# Side-chain replacements in a minibinder against an Anaerolineae response regulator

The chemical problem at this site was to cover a largely hydrophobic helical face while accommodating the charged and polar groups around it. Valine, leucine and phenylalanine lay close to an arginine, a glutamate and loops with exposed backbone. The target was a response regulator transcription factor from an Anaerolineae bacterium, possibly just one domain of it, and the binder was a 93-residue helical miniprotein. All structures and binding outcomes here were computed, and none came from an assay.

Target sequence: MTNSPVIRVMIVDDHPQVRRGLGVFLELWDDFLFVGEADNGEKAVALVEELQPHVILMDLVMPVMDGVTATRIIRHNYPNVQIVVLTSTIDIEVIQEALDAGAKTYMLKNVTIDTMAKTIRSAASD

Starting binder: KKKKNLFYIFNEVVKEIAEEFKDDKSFIKISKKFKKKGGNDPSDIKEIIEELMDKLIDYFKEIRKKKKKKSKFSPKKLIKLIEKAQQLYFLFI

Predicted starting complex, target first:
Amino acid sequence: MTNSPVIRVMIVDDHPQVRRGLGVFLELWDDFLFVGEADNGEKAVALVEELQPHVILMDLVMPVMDGVTATRIIRHNYPNVQIVVLTSTIDIEVIQEALDAGAKTYMLKNVTIDTMAKTIRSAASD
Amino acid sequence: KKKKNLFYIFNEVVKEIAEEFKDDKSFIKISKKFKKKGGNDPSDIKEIIEELMDKLIDYFKEIRKKKKKKSKFSPKKLIKLIEKAQQLYFLFI
Repeated sequence: MTNSPVIRVMIVDDHPQVRRGLGVFLELWDDFLFVGEADNGEKAVALVEELQPHVILMDLVMPVMDGVTATRIIRHNYPNVQIVVLTSTIDIEVIQEALDAGAKTYMLKNVTIDTMAKTIRSAASD
Repeated sequence: KKKKNLFYIFNEVVKEIAEEFKDDKSFIKISKKFKKKGGNDPSDIKEIIEELMDKLIDYFKEIRKKKKKKSKFSPKKLIKLIEKAQQLYFLFI
């Protein structure tokens, strides 16, 4: 049985320390591959074709292009890419807007690394 | 009131790290900066947390590459410290 990384994960967040921390956490599991990152939605949209992510961890509040807008564009152009929204608080209206834009689900930024892994796996599978 | 709770939690993290890294020059420097800046100012705490996260992540990567053969921390311990620091960081951003 091979344990090759099979879930390609991209991180989109405007805080470098968040991206660095999440990247380290992804390295803990053999079934994740950290394929790249962006610090705003516009760069995320531009990188999807090159990086070929299965799952994007998408922050909502970012400069240049926010996460809802990026989600809508990516889901329209790349329907096989799943998006998990990262949020600091439960704002039902903003979360619902992201889900309406095509995000698969959401999670709080302060969840445990085990919960994050479970959420990514769930999003990658139908 | 919310800031006071974060300061207490931050001090617990720093205290745990200081004991484990008491002979490490990089972490001694971070501890001195925290004491000098007076950890009561939220903007100072955010900056110090950023530095702490960078140092912990760099140290974790060095251990994984076997650049630190005499590490006092297991990889699992370092990951838990990074997780704590990041969870605290989320409260400032």

In the starting model, the binder's helix 3 ran past the target's Gln17, Arg20, Val24 and Glu27. Helix 4 met the target's Val18, Phe25, Leu28 and the stretch from Lys109 to Ile113. Each step replaced binder residues and was compared with the working design, meaning the best one up to that point.

## Step 1: Ile57→Trp

Once Ile57→Trp was introduced, the binder was predicted to bind far more weakly. Ile57, in helix 3, had packed against the target's Arg20 and Val24, and the variant could not be placed reliably on the target. Tryptophan is also hydrophobic, so the likely problem was fitting a broad, rigid indole into a space suited to isoleucine.

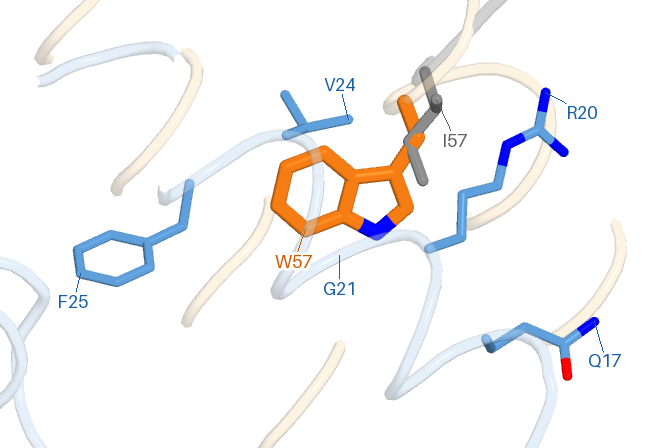
Ile57→Trp near the target's Arg20 and Val24, with the old side chain in gray, the new one in orange and target residues in blue. Throughout, dashed lines are the polar contacts of just the one model drawn; the text follows the consensus of the predictions, so the two can differ.

## Step 2: Glu50→Pro and Asp58→Ser

For Glu50→Pro with Asp58→Ser, the predicted consequence was much worse binding. In helix 3, Glu50 had rested against the target's Gln17, while Asp58 formed a salt bridge with the target's Arg20. No dependable binding mode remained. Proline disrupts helical hydrogen bonding and serine has no charge to offer arginine, so either could have contributed.

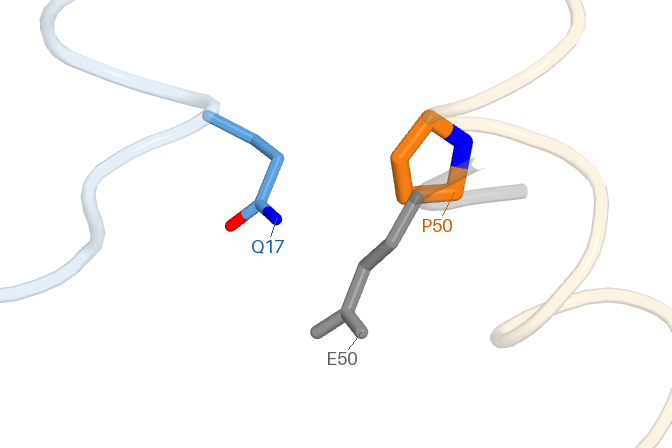
Glu50→Pro beside the target's Gln17.

## Step 3: Ile82→Thr and Gln86→His

The Ile82→Thr and Gln86→His changes hurt predicted binding severely. Both original helix 4 residues had packed against the target's Phe25, and the variant's position on the target was uncertain. Threonine offers an aromatic ring less nonpolar surface than isoleucine, and histidine is less adaptable in shape than glutamine. Their effects could not be separated.

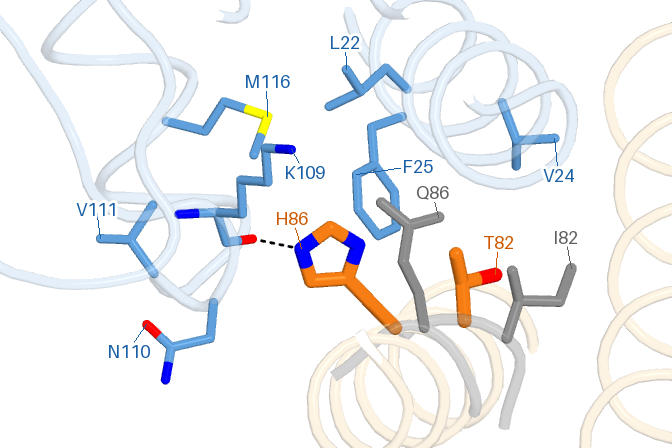
Ile82→Thr and Gln86→His near the target's Leu22, Val24 and Phe25.

## Step 4: Phe60→Asp and Tyr89→His

With Phe60→Asp and Tyr89→His in place, the model gave a far weaker binder. Phe60 in helix 3 had covered the target's Val24, and Tyr89 in helix 4 had lain against the target's Gln17 and Val18. No convincing complex emerged. Putting a carboxylate beside valine was the more obvious chemical mismatch, though the pair did not isolate it.

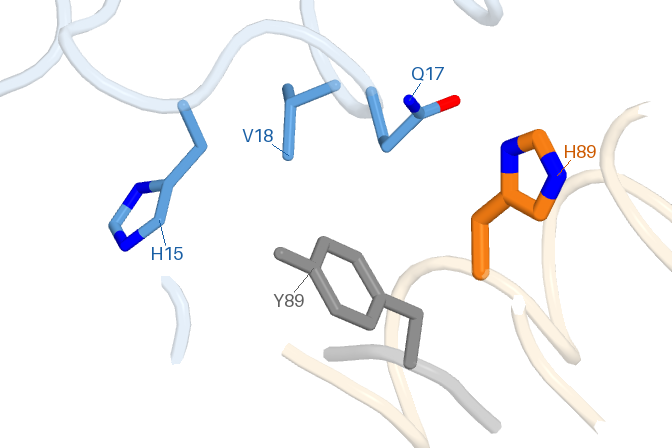
Tyr89→His near the target's His15, Gln17 and Val18.

## Step 5: Asp41→Pro and Asp44→Lys

The computed result of Asp41→Pro and Asp44→Lys was worse binding. Neither Asp41, in a loop, nor Asp44, in helix 3, had made steady contact with the target, yet the variant's placement became unreliable. The contacts did not explain this. Acidic residues often stabilize the beginning of a helix, so an effect on the binder's own fold was possible.

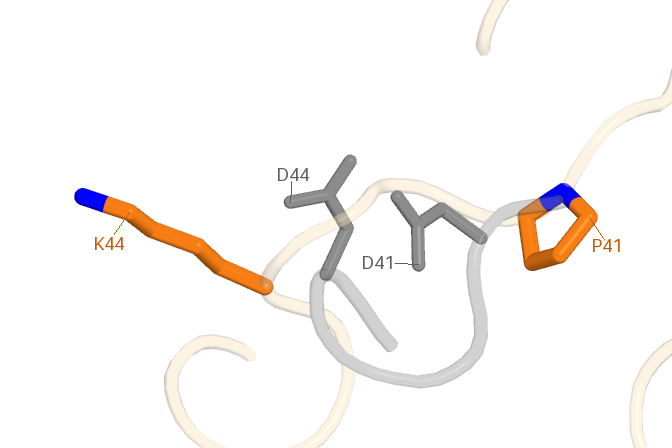
Asp41→Pro and Asp44→Lys overlaid on the working design's pose, with no target residue near enough to draw.

## Step 6: Glu83→Asp and Gln87→Asp

Combining Glu83→Asp with Gln87→Asp was predicted to hurt binding greatly. In helix 4, Glu83 had packed against the target's Phe25 and Ile113 and hydrogen-bonded to the Ile113 backbone. Gln87 had packed against the target's Asn110 and bonded to its backbone. The variant lacked a trustworthy pose. Aspartate is one carbon shorter than either residue and may not have reached those partners, and it also lacks glutamine's hydrogen-bond donor.

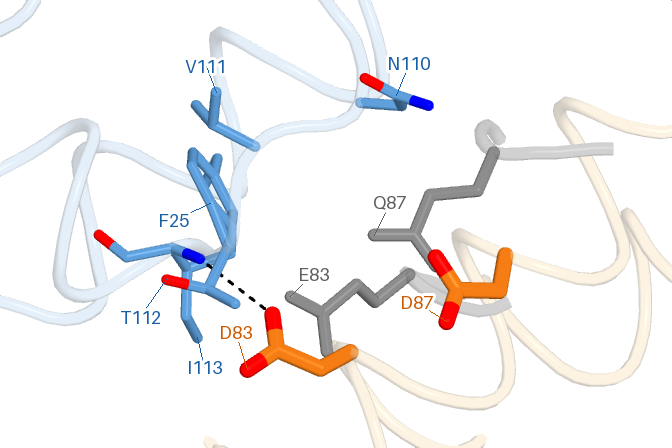
Glu83→Asp and Gln87→Asp beside the target's Phe25 and Asn110 through Ile113.

## Step 7: Glu50→Pro, Ile79→Glu, Glu83→Asn and Tyr89→Phe

Once Glu50→Pro, Ile79→Glu, Glu83→Asn and Tyr89→Phe were introduced, the binder was expected to be far weaker. Its orientation on the target was unresolved. Ile79, in helix 4, had packed against the target's Leu28, a poor partner for a charged side chain. The variant also put proline in helix 3, shortened the residue that reached the target's Ile113 and removed a hydroxyl near the target's Gln17. No single cause could be assigned.

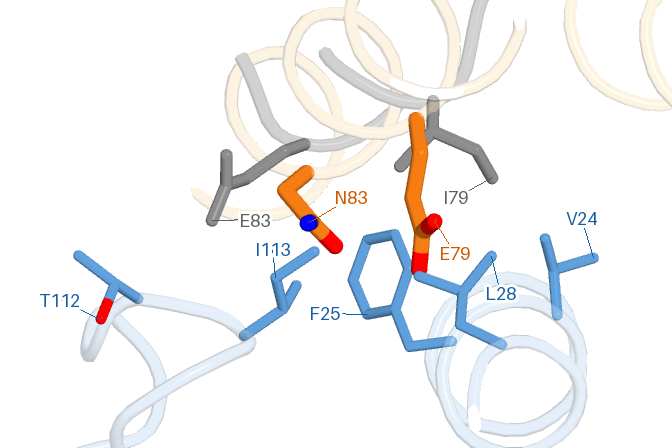
Ile79→Glu and Glu83→Asn overlaid on the working design's pose, near the target's Phe25, Leu28 and Ile113.

## Step 8: Asp54→Trp

For Asp54→Trp, the prediction was a large loss of binding. From helix 3, Asp54 had made both a hydrogen bond to the target's Gln17 and a salt bridge to the target's Arg20. The variant found no well-defined position. A bulky, neutral indole cannot reproduce that pairing, which suggested that this polar spot favored a compact carboxylate.

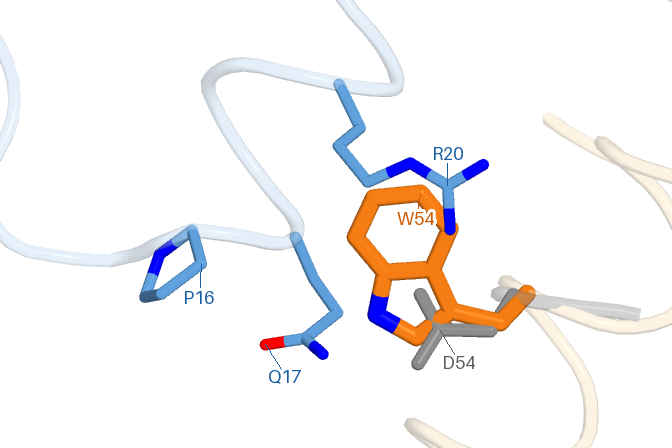
Asp54→Trp overlaid on the working design's pose, beside the target's Pro16, Gln17 and Arg20.

## Step 9: Asp54→Glu and Asp58→Arg

The Asp54→Glu and Asp58→Arg changes sharply hurt modelled binding. Both aspartates had paired with the target's Arg20, and no credible arrangement was found without them. Glutamate kept its charge but lengthened the reach, while arginine brought a like charge toward the target's. Repulsion was a plausible cause, so glutamate alone was not ruled out.

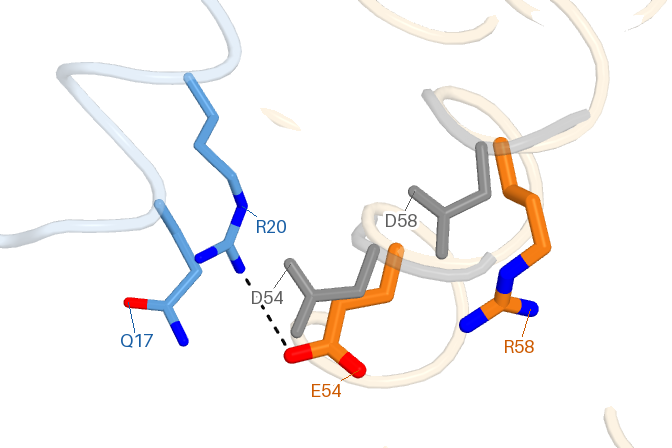
Asp54→Glu and Asp58→Arg facing the target's Gln17 and Arg20.

## Step 10: Phe60→Tyr

With Phe60→Tyr, the binder became a tighter one in the prediction. Tyr60 packed against the target's Val24 just as phenylalanine had, and no new hydrogen bond to the target appeared, so the contacts left the gain unexplained. The hydroxyl may have suited a partly exposed position while the ring kept the valine covered. Tyr60 entered the working design.

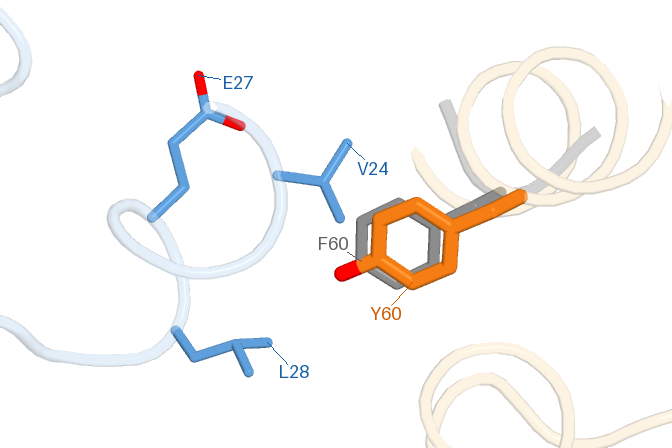
Phe60→Tyr near the target's Val24, Glu27 and Leu28.

## Step 11: Glu50→Lys and Ile93→Gly

The modelled consequence of Glu50→Lys with Ile93→Gly was far poorer binding. Glu50 had touched the target's Gln17, and Ile93, the binder's last residue, had packed against the target's His15. The variant could not be docked with any certainty. Glycine left no side chain for that packing, and lysine reversed a charge on the helix facing the target's Arg20. Either might have mattered.

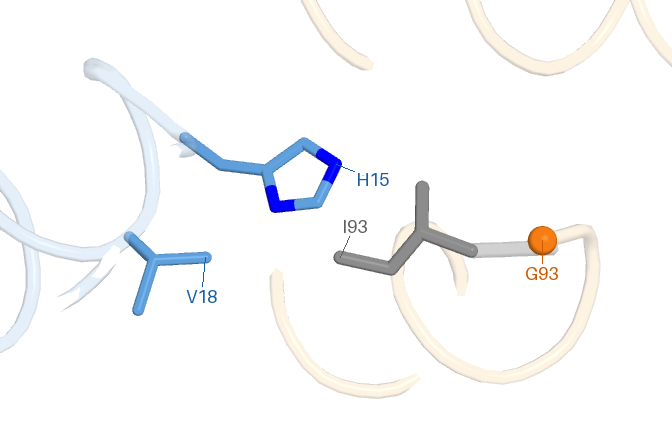
Ile93→Gly overlaid on the working design's pose, near the target's His15 and Val18.

## Step 12: Gln86→Phe and Phe90→Ala

Together, Gln86→Phe and Phe90→Ala helped predicted binding. Gln86 had packed only against the target's Phe25, whereas Phe86 reached the target's Val18, Gly21, Leu22, Phe25 and Lys109. A glycine in a helix leaves a hollow that a flat ring can occupy, here with hydrophobic neighbors around it.

One turn along helix 4, Ala90 gave up Phe90's contact with the target's Val18 but kept those with Lys109 and Asn110, and its backbone hydrogen-bonded to the target's Ser88. The binder's Tyr89 also settled against the target's Gln17. Alanine may have made room for the new ring, but neither replacement was tried alone. Both were carried forward.

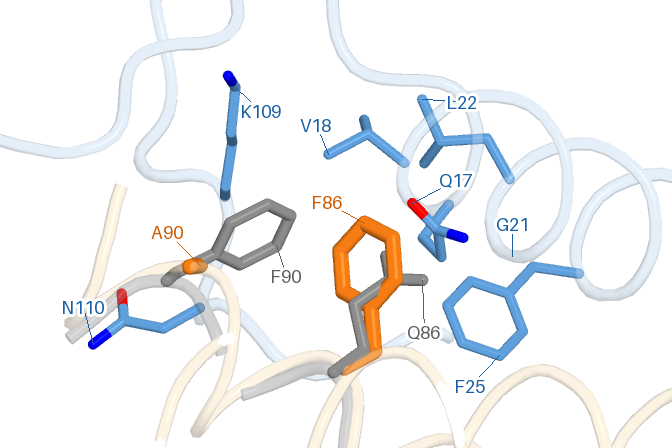
Gln86→Phe and Phe90→Ala against the target's Val18, Gly21, Leu22, Phe25, Lys109 and Asn110.

## Step 13: Lys46→Glu, Tyr60→Glu, Leu91→Phe and Ile93→Leu

Once Lys46→Glu, Tyr60→Glu, Leu91→Phe and Ile93→Leu were introduced, predicted binding became far weaker. Glu60 only grazed the target's Val24, which tyrosine had covered. Glu46 and Phe91 lost their predecessors' marginal contacts with the target's His15 and Asn110, respectively. Leu93 still packed against His15, while the binder's Phe86 lost the target's Lys109. As in step 4, an acid at position 60 was a reasonable but unproven suspect.

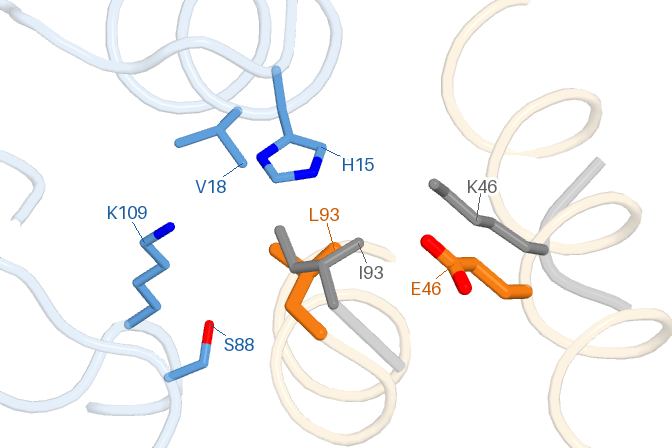
Lys46→Glu and Ile93→Leu near the target's His15, Val18, Ser88 and Lys109.

## Step 14: Ile57→Asp and Glu83→Asp

For Ile57→Asp with Glu83→Asp, the calculation gave much worse binding. No reliable complex was obtained. Although aspartate might seem a good partner for the target's Arg20, Ile57 had provided nonpolar packing against both that residue and Val24. Shortening Glu83 again put its hydrogen bond to the target's Ile113 backbone at risk. The loss could have come from either position.

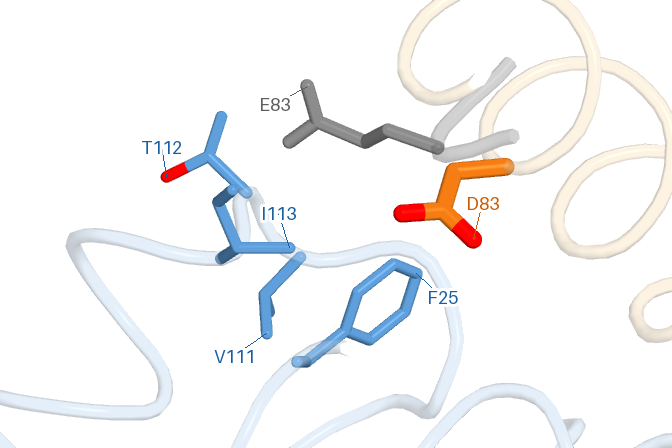
Glu83→Asp overlaid on the working design's pose, near the target's Phe25, Thr112 and Ile113.

## Step 15: Val13→Leu, Met53→Leu, Ser74→Leu and Pro75→Ala

The Val13→Leu, Met53→Leu, Ser74→Leu and Pro75→Ala changes helped computed binding. Leu53, in helix 3, packed against the target's Gln17 as methionine had. Position 13 in helix 1 and positions 74 and 75 in helix 4 had no steady target contact before or after, and the binder's Phe86 lost its contact with the target's Lys109. The interface therefore offered no clear explanation. Leucine and alanine favor helices, so the binder's fold may have been steadied. All four joined the working design.

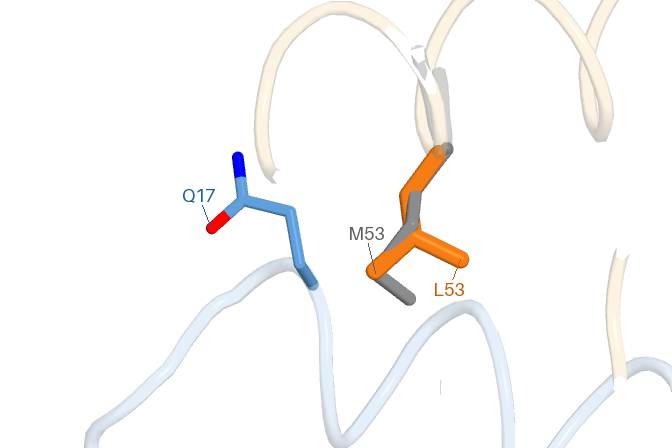
Met53→Leu beside the target's Gln17.

## Step 16: Asn11→Leu

With Asn11→Leu, the binder was predicted to be neither tighter nor weaker. This helix 1 position had no lasting contact with the target as either residue, so the added hydrophobic surface apparently found no partner there. Asn11 was retained.

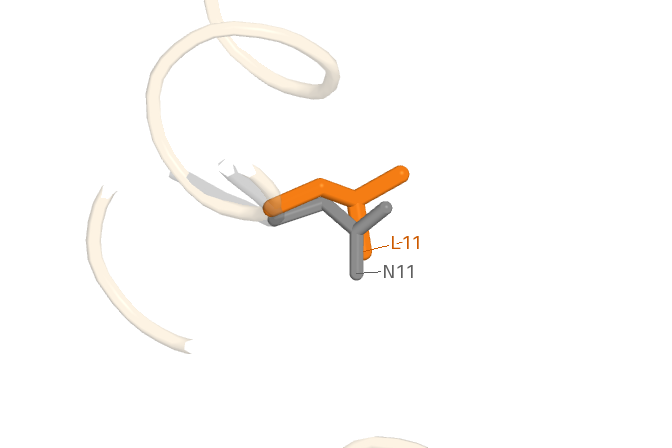
Asn11→Leu, with no target residue close enough to show.

## Step 17: Lys3→Val, Lys22→Asn, Ile28→Val and Tyr89→His

Under Lys3→Val, Lys22→Asn, Ile28→Val and Tyr89→His, predicted binding held about level. The first three binder positions made no steady target contact. His89 only brushed the target's Gln17 and Val18, where tyrosine had packed. Meanwhile, the binder's Phe86 regained the target's Lys109, and its Gln87 hydrogen-bonded to the target's Val111 backbone, perhaps compensating. Histidine's tolerance here pointed toward Phe60→Asp as the trouble in step 4, although the backgrounds differed. None of the four was kept.

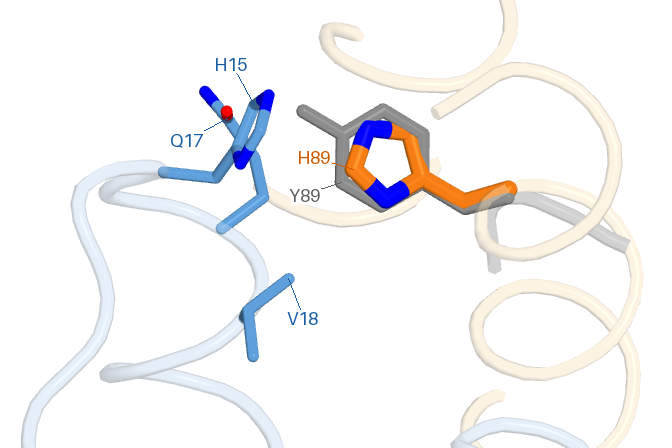
Tyr89→His beside the target's His15, Gln17 and Val18.

## Step 18: Ser31→Tyr and Lys61→Tyr

The Ser31→Tyr and Lys61→Tyr changes were roughly neutral for modelled binding. Lys61, in helix 3, had held a positive charge near the target's Arg20. Tyr61 removed that charge, packed against the target's Val24 and Glu27, and hydrogen-bonded to Glu27. Position 31, in helix 2, stayed out of steady contact. Why the extra interactions brought no net gain was unclear, and the working design was unchanged.

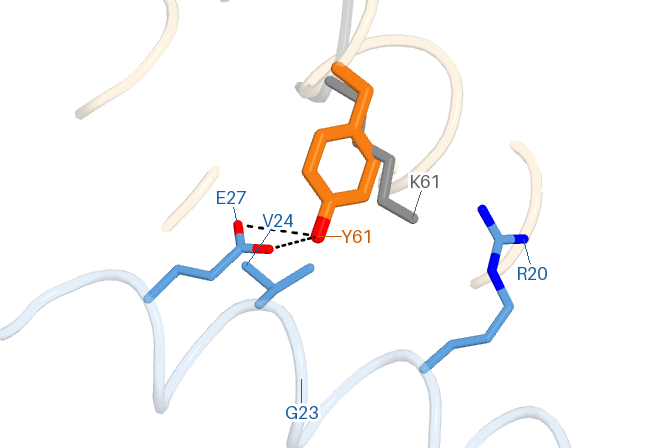
Lys61→Tyr near the target's Arg20, Val24 and Glu27.

## Step 19: Ser43→Lys and Tyr59→His

Once Ser43→Lys and Tyr59→His were introduced, expected binding stayed about the same. Both positions lay in helix 3, but neither engaged the target consistently before or after, which fitted the lack of effect. Neither replacement was adopted.

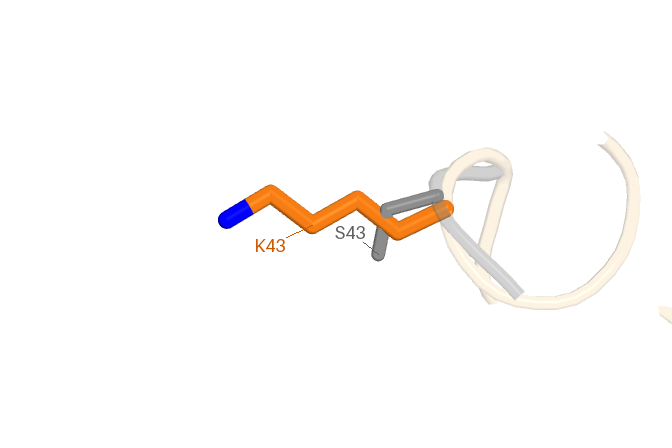
Ser43→Lys, with no target residue within drawing range.

## The resulting design

The best design came from step 15 and carried Val13→Leu, Met53→Leu, Phe60→Tyr, Ser74→Leu, Pro75→Ala, Gln86→Phe and Phe90→Ala. It was predicted to bind far better than the starting design, with a confidently modelled interface.

Final binder: KKKKNLFYIFNELVKEIAEEFKDDKSFIKISKKFKKKGGNDPSDIKEIIEELLDKLIDYYKEIRKKKKKKSKFLAKKLIKLIEKAFQLYALFI

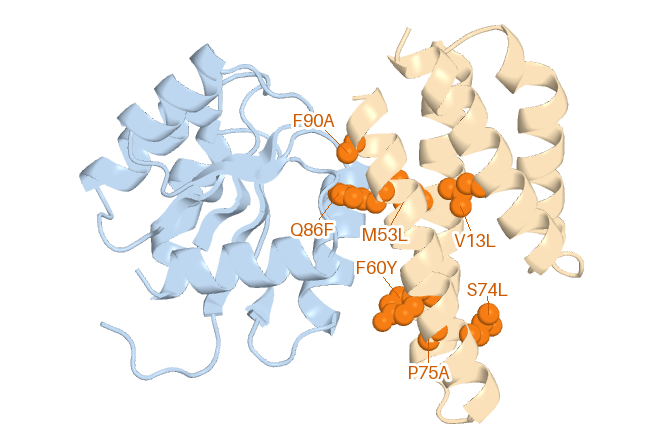
The whole final complex, with the target in pale blue, the binder in pale orange and side chains that differ from the start as orange spheres.

## What this target wanted from a binder

Along the binder's helix 3, the predictions favored short acids at 54 and 58 for the target's Arg20, with Asp54 also bonding to the target's Gln17. They favored isoleucine at 57 and an aromatic ring at 60, preferably tyrosine, over the target's Val24. The binder's Glu50 and Leu53 flanked the target's Gln17, and its Arg64 paired with the target's Glu27, a salt bridge that no step tested.

Along helix 4, they favored Phe86 paired with a small Ala90, placing the ring among the target's Val18, Gly21, Leu22 and Phe25. Isoleucines at 79 and 82 covered the target's Leu28 and Phe25, while the long polar side chains of Glu83 and Gln87 reached the target's backbone at Ile113 and Asn110. The binder's Tyr89 and Ile93 completed the edge by the target's His15, Gln17 and Val18.

The clearest thing to avoid was tryptophan at 54 or 57, since each alone caused a large predicted loss. Evidence from combined replacements also argued, less directly, against acids at 57, 60 or 79, proline at 50, loss of the negative charge at 58, and shorter side chains at 83 or 87.